# Tuning a minibinder for a GRAM domain-containing protein

The target is a GRAM domain-containing protein from Weeksellaceae.

Target sequence: MENFHTQSGGLILGAIRMTSPLAQIVIREDSLIINHSLFFKLVFTSEDIIDIIPNYDFFEKGVVIKHNKSKYNSKIIFRTFKPDKLIEEIKKTGFF

Starting binder: GELVIEKDGRVFDIEVDDKMLEAMELVKDVIMSSKSKEELAKGIRELVKEHPELREDVRDVLEAYFLVRGLSFDEVEKRVDEIMNN

Backbone model:
Amino acid sequence: MENFHTQSGGLILGAIRMTSPLAQIVIREDSLIINHSLFFKLVFTSEDIIDIIPNYDFFEKGVVIKHNKSKYNSKIIFRTFKPDKLIEEIKKTGFF
Amino acid sequence: GELVIEKDGRVFDIEVDDKMLEAMELVKDVIMSSKSKEELAKGIRELVKEHPELREDVRDVLEAYFLVRGLSFDEVEKRVDEIMNN
């Protein structure tokens, strides 16, 4: 199955902060994945996601993943200099 | 690139250059192929023997690995020392 969209960037995951390009976001037909092959893999279905919101704060610029998956940290920001572009790409896939 | 982990009032902060990326890939391969603490330690020691220039990078990768998985800074230091024979 091919990925509908894949992009490198950074990540804020609770107390963990990674700069670009250490993290990867992958959108597939039925899932949104944020991962680093060694440290973590976060997998969301559309039902897990409450909202996907741009954040323009200089040090935390990116896309906020609001979710209800209790086993994951509530603070998740995929860091990108172009948050609106990433949100547009996610919407094009139909995942959310 | 940079990886920062903050917990218990302490900060783990490393620069991720090409050397560190290599260490990350090599440590990942050892972790994924190991089925016990003893196999992991043996594999890491062999890795450092083959790549002595990466010894400190390997230490940093292991510390980050355990910190992300919830160990305290003190627990991580002890665990990584045991693995690396320090």

All structures here are computed, and every outcome is a prediction from the modelled interface rather than a measurement.

## Variant 1: Y65T

Binder Tyr65, in helix 3, rests against target Leu38. Is Y65T expected to enhance or reduce affinity?

Prediction: Reduce it, so the starting binder remains the parent. Thr65 only grazes target Leu38 and Phe39, probably being too short to cover these hydrophobic residues.

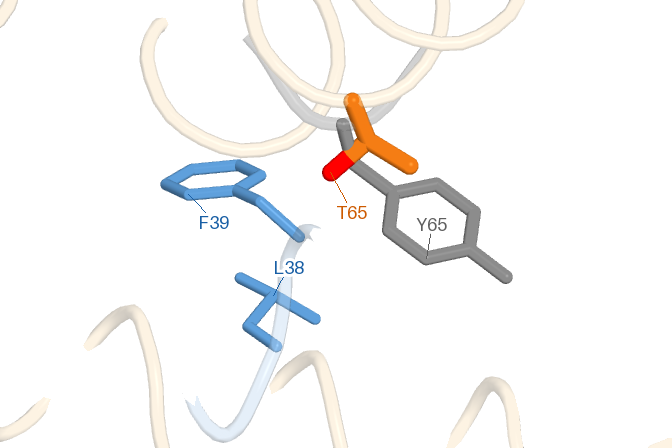
Y65T beside target Leu38 and Phe39, with the old side chain gray, the new one orange and target residues blue. In every panel, a dashed line is a polar contact in that particular model; a bond that most other predictions lack is treated as absent in the text.

## Variant 2: L3I

Binder Leu3, in strand 1, lies against target Met18 and Phe39. Would L3I help or hurt the interaction?

Prediction: Help, and this becomes the parent. Ile3 keeps both contacts and adds target Leu22. Branching nearer the backbone seems to fit this hydrophobic patch better.

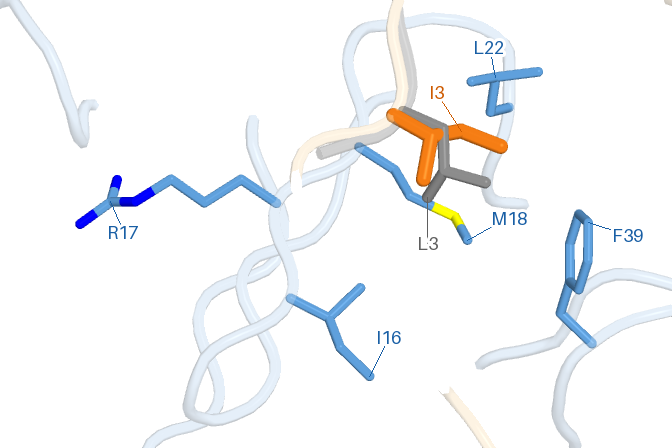
L3I with target Met18, Leu22 and Phe39.

## Variant 3: E2K/V61L/R69V

Binder Glu2, in strand 1, hydrogen-bonds through its backbone to target Thr19. In helix 3, Val61 brushes target Leu38 and Phe39, while Arg69 hydrogen-bonds to Leu38's backbone. Does E2K/V61L/R69V disrupt association?

Prediction: Yes, severely; the parent stays. Lys2 preserves the backbone bonds and Leu61 meets Leu38, but Val69 has no stable contact. Binder Met24 also loses its packing, and binder Lys28 its bond to target Ser37. Losing arginine's hydrogen bond may contribute.

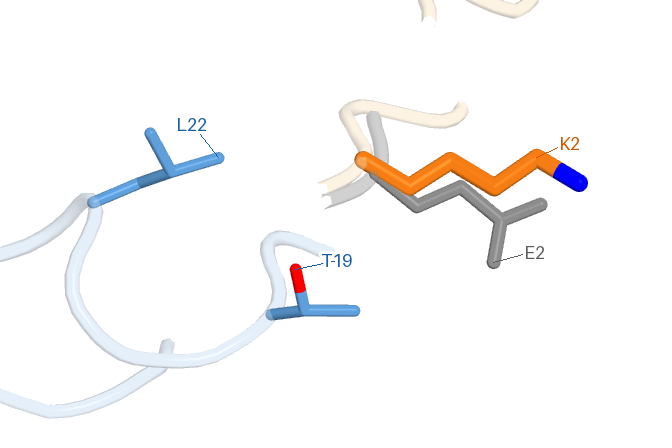
E2K near target Thr19 and Leu22.

## Variant 4: G1D/E6D/R69Y

Binder Gly1 skims target Thr19, Glu6 in strand 1 pairs backbones with target Ala15, and Arg69 bonds to target Leu38. Could you tell me whether G1D/E6D/R69Y improves predicted affinity?

Prediction: No, it drops sharply, and the parent is kept. The binder cannot be placed reliably, so contacts cannot explain the loss.

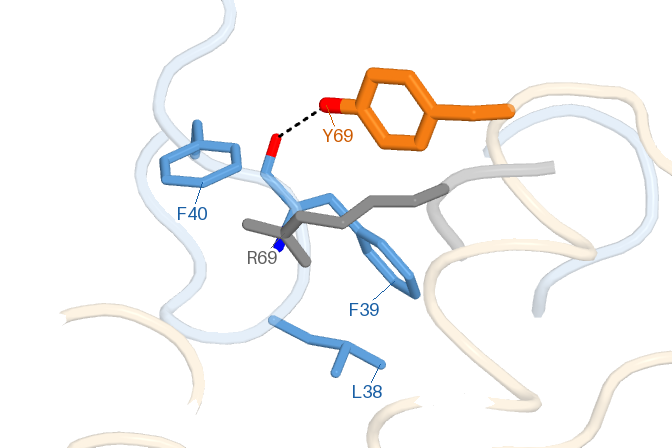
R69Y with target Leu38, Phe39 and Phe40.

## Variant 5: E2R/V4T/S33A

Binder Glu2 and Val4 pair backbones with target Thr19 and Arg17; Ser33, in helix 1, has no lasting contact. Is E2R/V4T/S33A expected to enhance or reduce affinity?

Prediction: Enhance it, and all three mutations carry forward. Arg2 and Thr4 keep the pairing and Ala33 remains unengaged, leaving the gain unexplained.

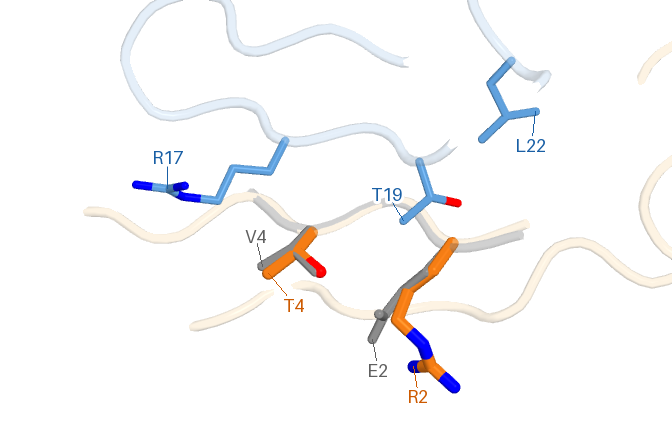
E2R/V4T near target Arg17, Thr19 and Leu22.

## Variant 6: K28A

Binder Lys28, in helix 1, lies along target Ser37 and Leu38. Would K28A help or hurt the interaction?

Prediction: Hurt, so lysine stays. Ala28 loses Ser37 and hardly reaches Leu38, suggesting that a methyl group cannot replace lysine's long chain against this loop.

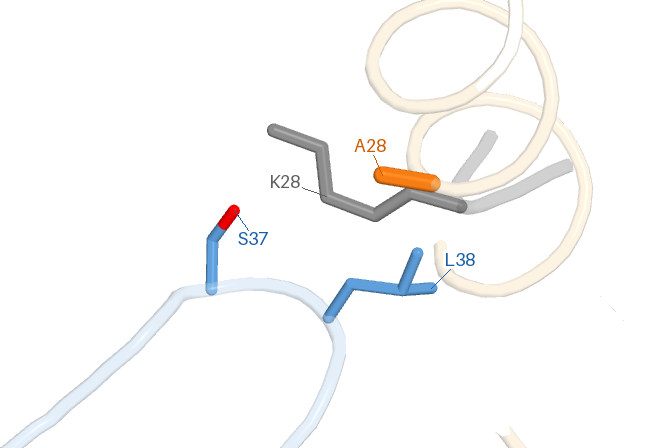
K28A beside target Ser37 and Leu38.

## Variant 7: R2D/I31V/D57N

Binder Arg2 bonds through its backbone to target Thr19, Ile31 in helix 1 grazes target Leu38, and Asp57 in helix 3 has no stable contact. Does R2D/I31V/D57N disrupt association?

Prediction: No, association is promoted, making this the parent. Asp2 keeps the backbone pairing and bonds to Thr19 through its side chain. Val31 settles against Leu38, Asn57 stays unengaged, and binder Met24 loses its packing against target Leu38 and Phe39. Either new contact could underlie the gain.

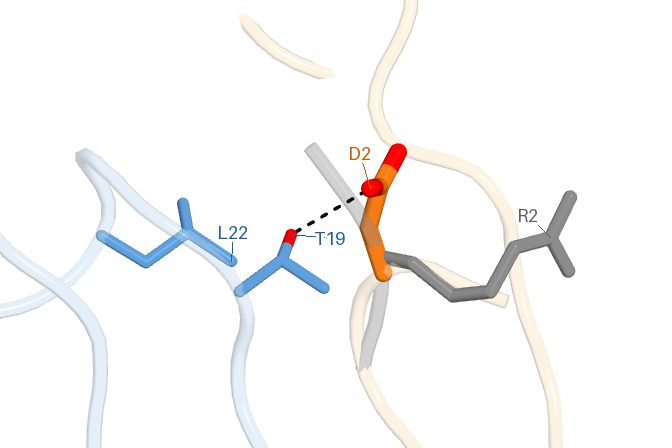
R2D near target Thr19 and Leu22.

## Variant 8: K28H

Binder Lys28 still rests against target Ser37 and Leu38. Would you kindly say whether K28H improves predicted affinity?

Prediction: No, it holds about steady, and the parent is retained. His28 keeps both contacts, and binder Met24 regains target Phe39. Histidine apparently covers the loop about as well as lysine.

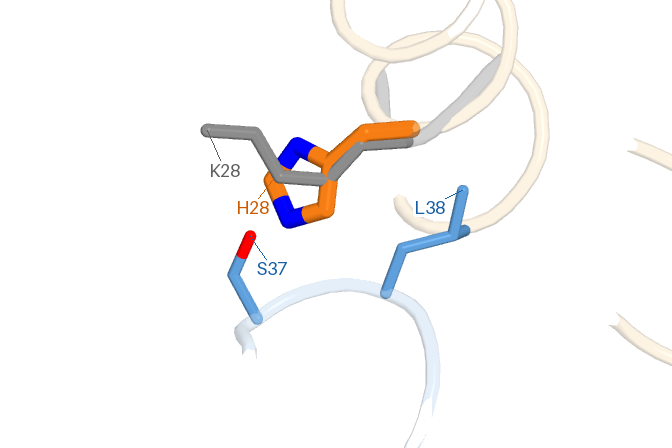
K28H beside target Ser37 and Leu38.

## Variant 9: D2Y/T4I/R69Q

Binder Asp2 and Thr4 hydrogen-bond to target Thr19 and Arg17, while Arg69 now bonds to the backbones of target Leu38 and Phe39. Is D2Y/T4I/R69Q expected to enhance or reduce affinity?

Prediction: Reduce it greatly; the parent stands. No dependable bound arrangement emerges. Replacing two side chains that hydrogen-bond to the target may matter, but no mutation is isolated.

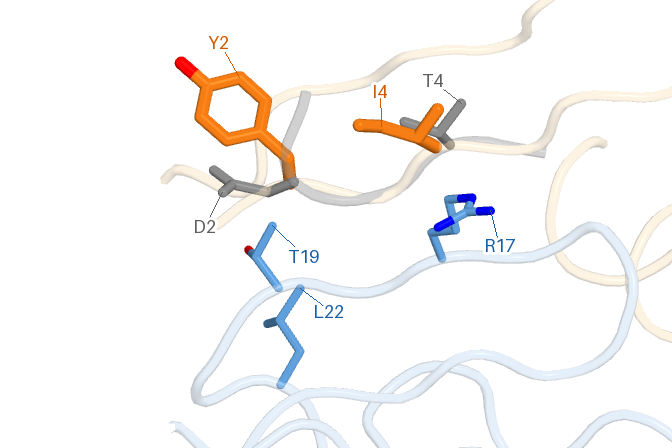
D2Y/T4I with target Arg17, Thr19 and Leu22.

## Variant 10: G1K/V61I/V68T

Binder Gly1 brushes target Thr19, Val61 skims target Leu38 and Phe39, and Val68 in helix 3 sits against target Ile16. Would G1K/V61I/V68T help or hurt the interaction?

Prediction: Hurt badly, so none is kept. Lys1 and Ile61 remain marginal. Thr68 retains Ile16, meets Phe39 and hydrogen-bonds to its backbone. Binder Asp2 and Met24 gain contacts, while Lys28 loses target Ser37. These contacts hardly explain the drop, though a hydroxyl among hydrophobic groups may be costly.

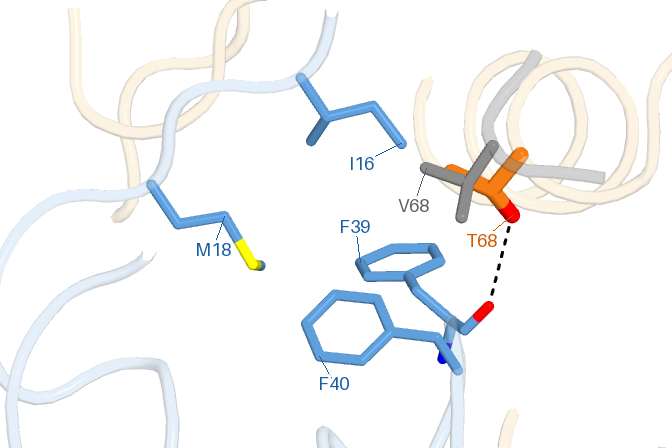
V68T with target Ile16, Met18, Phe39 and Phe40.

## Variant 11: D2L

Binder Asp2 holds target Thr19 through both backbone and side chain. Does D2L disrupt association?

Prediction: Yes, severely, so aspartate stays. Leu2 bonds to Thr19 only through its backbone, although binder Met24 regains target Phe39. Leucine's side chain cannot hydrogen-bond and probably suits this polar partner poorly.

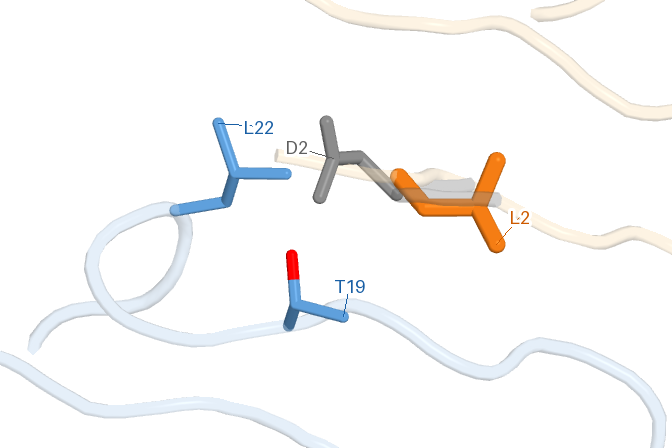
D2L near target Thr19 and Leu22.

## Variant 12: D2R/E46K/D74A

Binder Asp2 bonds to target Thr19; Glu46 in helix 2 and Asp74 in helix 4 lack stable contacts. May I ask whether D2R/E46K/D74A improves predicted affinity?

Prediction: No, it drops, and the parent remains. Lys46 and Ala74 stay unengaged, and binder Met24 regains target Phe39. Arg2 makes only backbone bonds, again suggesting that aspartate's side-chain bond matters, though the added positive charge could contribute.

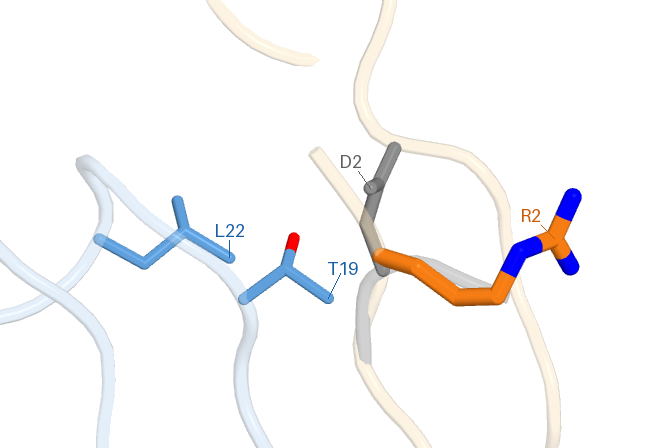
D2R near target Thr19 and Leu22.

## Variant 13: K28W

Binder Lys28 contacts the target loop at Ser37 and Leu38. Is K28W expected to enhance or reduce affinity?

Prediction: Reduce it greatly, so lysine is retained. The binder's placement becomes uncertain. Tryptophan may be too bulky for a site that accommodates lysine or histidine.

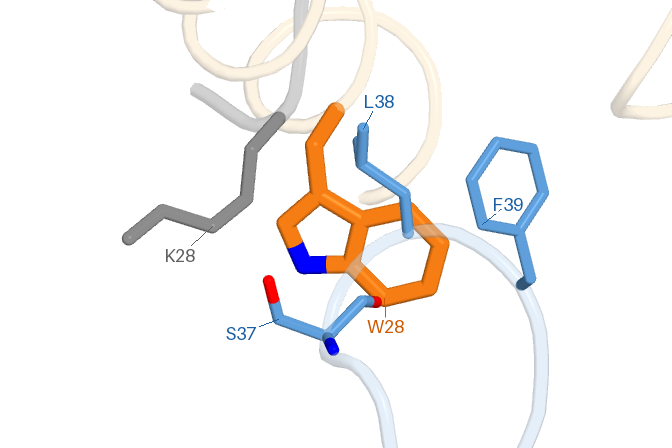
K28W with target Ser37, Leu38 and Phe39.

## Variant 14: V16L/Y65V/R69V

Binder Val16, in a loop, touches target Leu22. Binder Tyr65 covers target Leu38 and Phe39, while Arg69 bonds to their backbones. Would V16L/Y65V/R69V help or hurt the interaction?

Prediction: Hurt greatly; the parent is unchanged. Leu16 and Val65 keep the same partners, but Val69 disengages. The missing hydrogen bonds are a likely cause, though shrinking Tyr65 may also cost something.

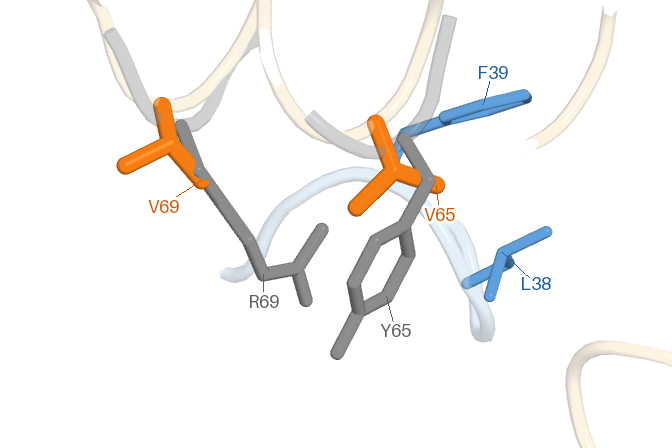
Y65V/R69V beside target Leu38 and Phe39.

## Variant 15: I3V/K28R/V68E

Binder Ile3 nestles among target Met18, Leu22 and Phe39, Lys28 meets target Ser37 and Leu38, and Val68 touches target Ile16. Does I3V/K28R/V68E disrupt association?

Prediction: Yes, severely, and the variant is dropped. There is no reliable complex to inspect. Glutamate's charge beside hydrophobic Ile16 is one suspect, inseparable here from the other mutations.

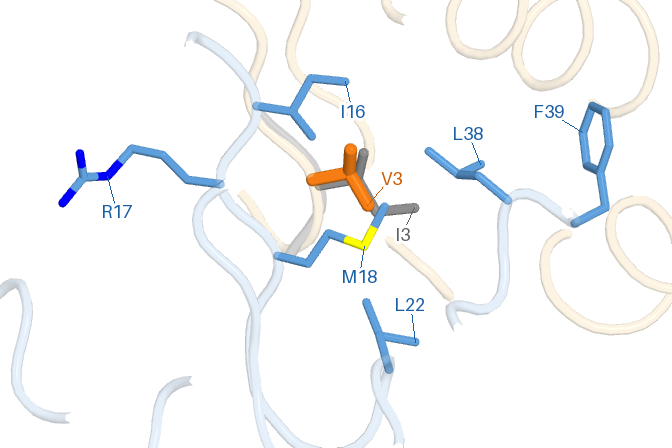
I3V with target Met18, Leu22 and Phe39.

## Variant 16: I5L/V16Q/M24L

Binder Ile5, in strand 1, lies against target Ile16, and binder Val16 against target Leu22. Met24, in helix 1, grazes target Leu22, His36, Leu38 and Phe39. Could you please say whether I5L/V16Q/M24L improves predicted affinity?

Prediction: No, it falls steeply, and the parent stays. Without a trustworthy bound model, the cause is unclear; reshaped hydrophobic side chains or glutamine's polarity might spoil the fit.

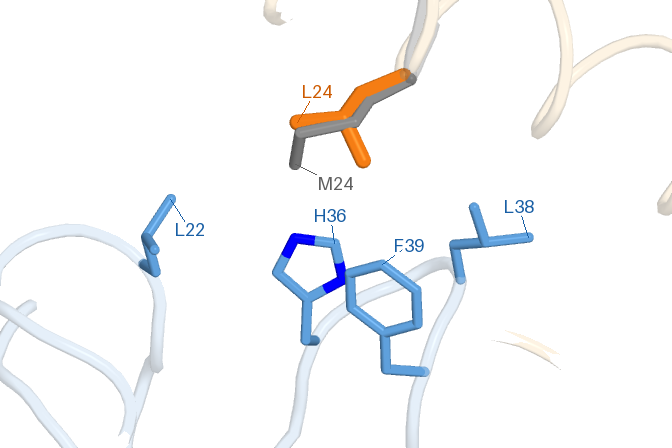
M24L with target Leu22, His36, Leu38 and Phe39.

## What does this target want from a binder?

The best design is variant 7, carrying E2D/L3I/V4T/I31V/S33A/D57N relative to the start. Its predicted binding is far better, and its interface is modelled with confidence.

Final binder: GDITIEKDGRVFDIEVDDKMLEAMELVKDVVMASKSKEELAKGIRELVKEHPELRENVRDVLEAYFLVRGLSFDEVEKRVDEIMNN

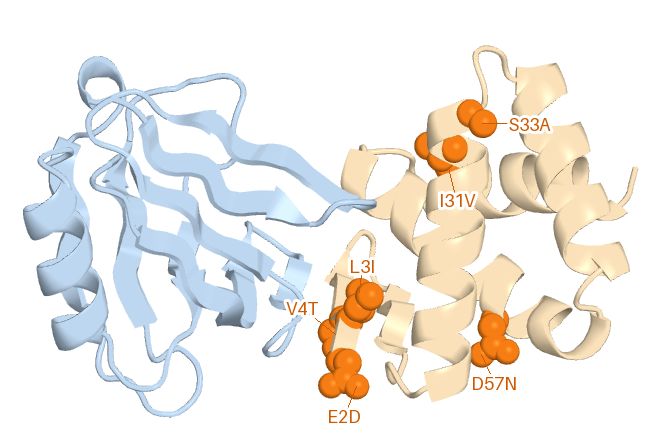
The final complex, with the target pale blue, the binder pale orange and side chains that differ from the start as orange spheres.

The predictions favor a binder strand whose positions 2, 4 and 6 pair backbones with target Thr19, Arg17 and Ala15. Aspartate at 2 adds a side-chain hydrogen bond, and isoleucine at 3 fits target Met18, Leu22 and Phe39.

They also favor hydrophobic cover: binder Ile5 and Val68 on target Ile16, binder Val16 on target Leu22, and binder Val31, Ala64 and Tyr65 around target Leu38 and Phe39. Lysine or histidine suits binder position 28, and binder Arg69 supplies hydrogen bonds to the target backbone.

They disfavor leucine at binder position 2, alanine or tryptophan at 28, and threonine at 65. Replacing Arg69 or putting polar side chains at 16 or 68 also looks risky, though those mutations appear only alongside others.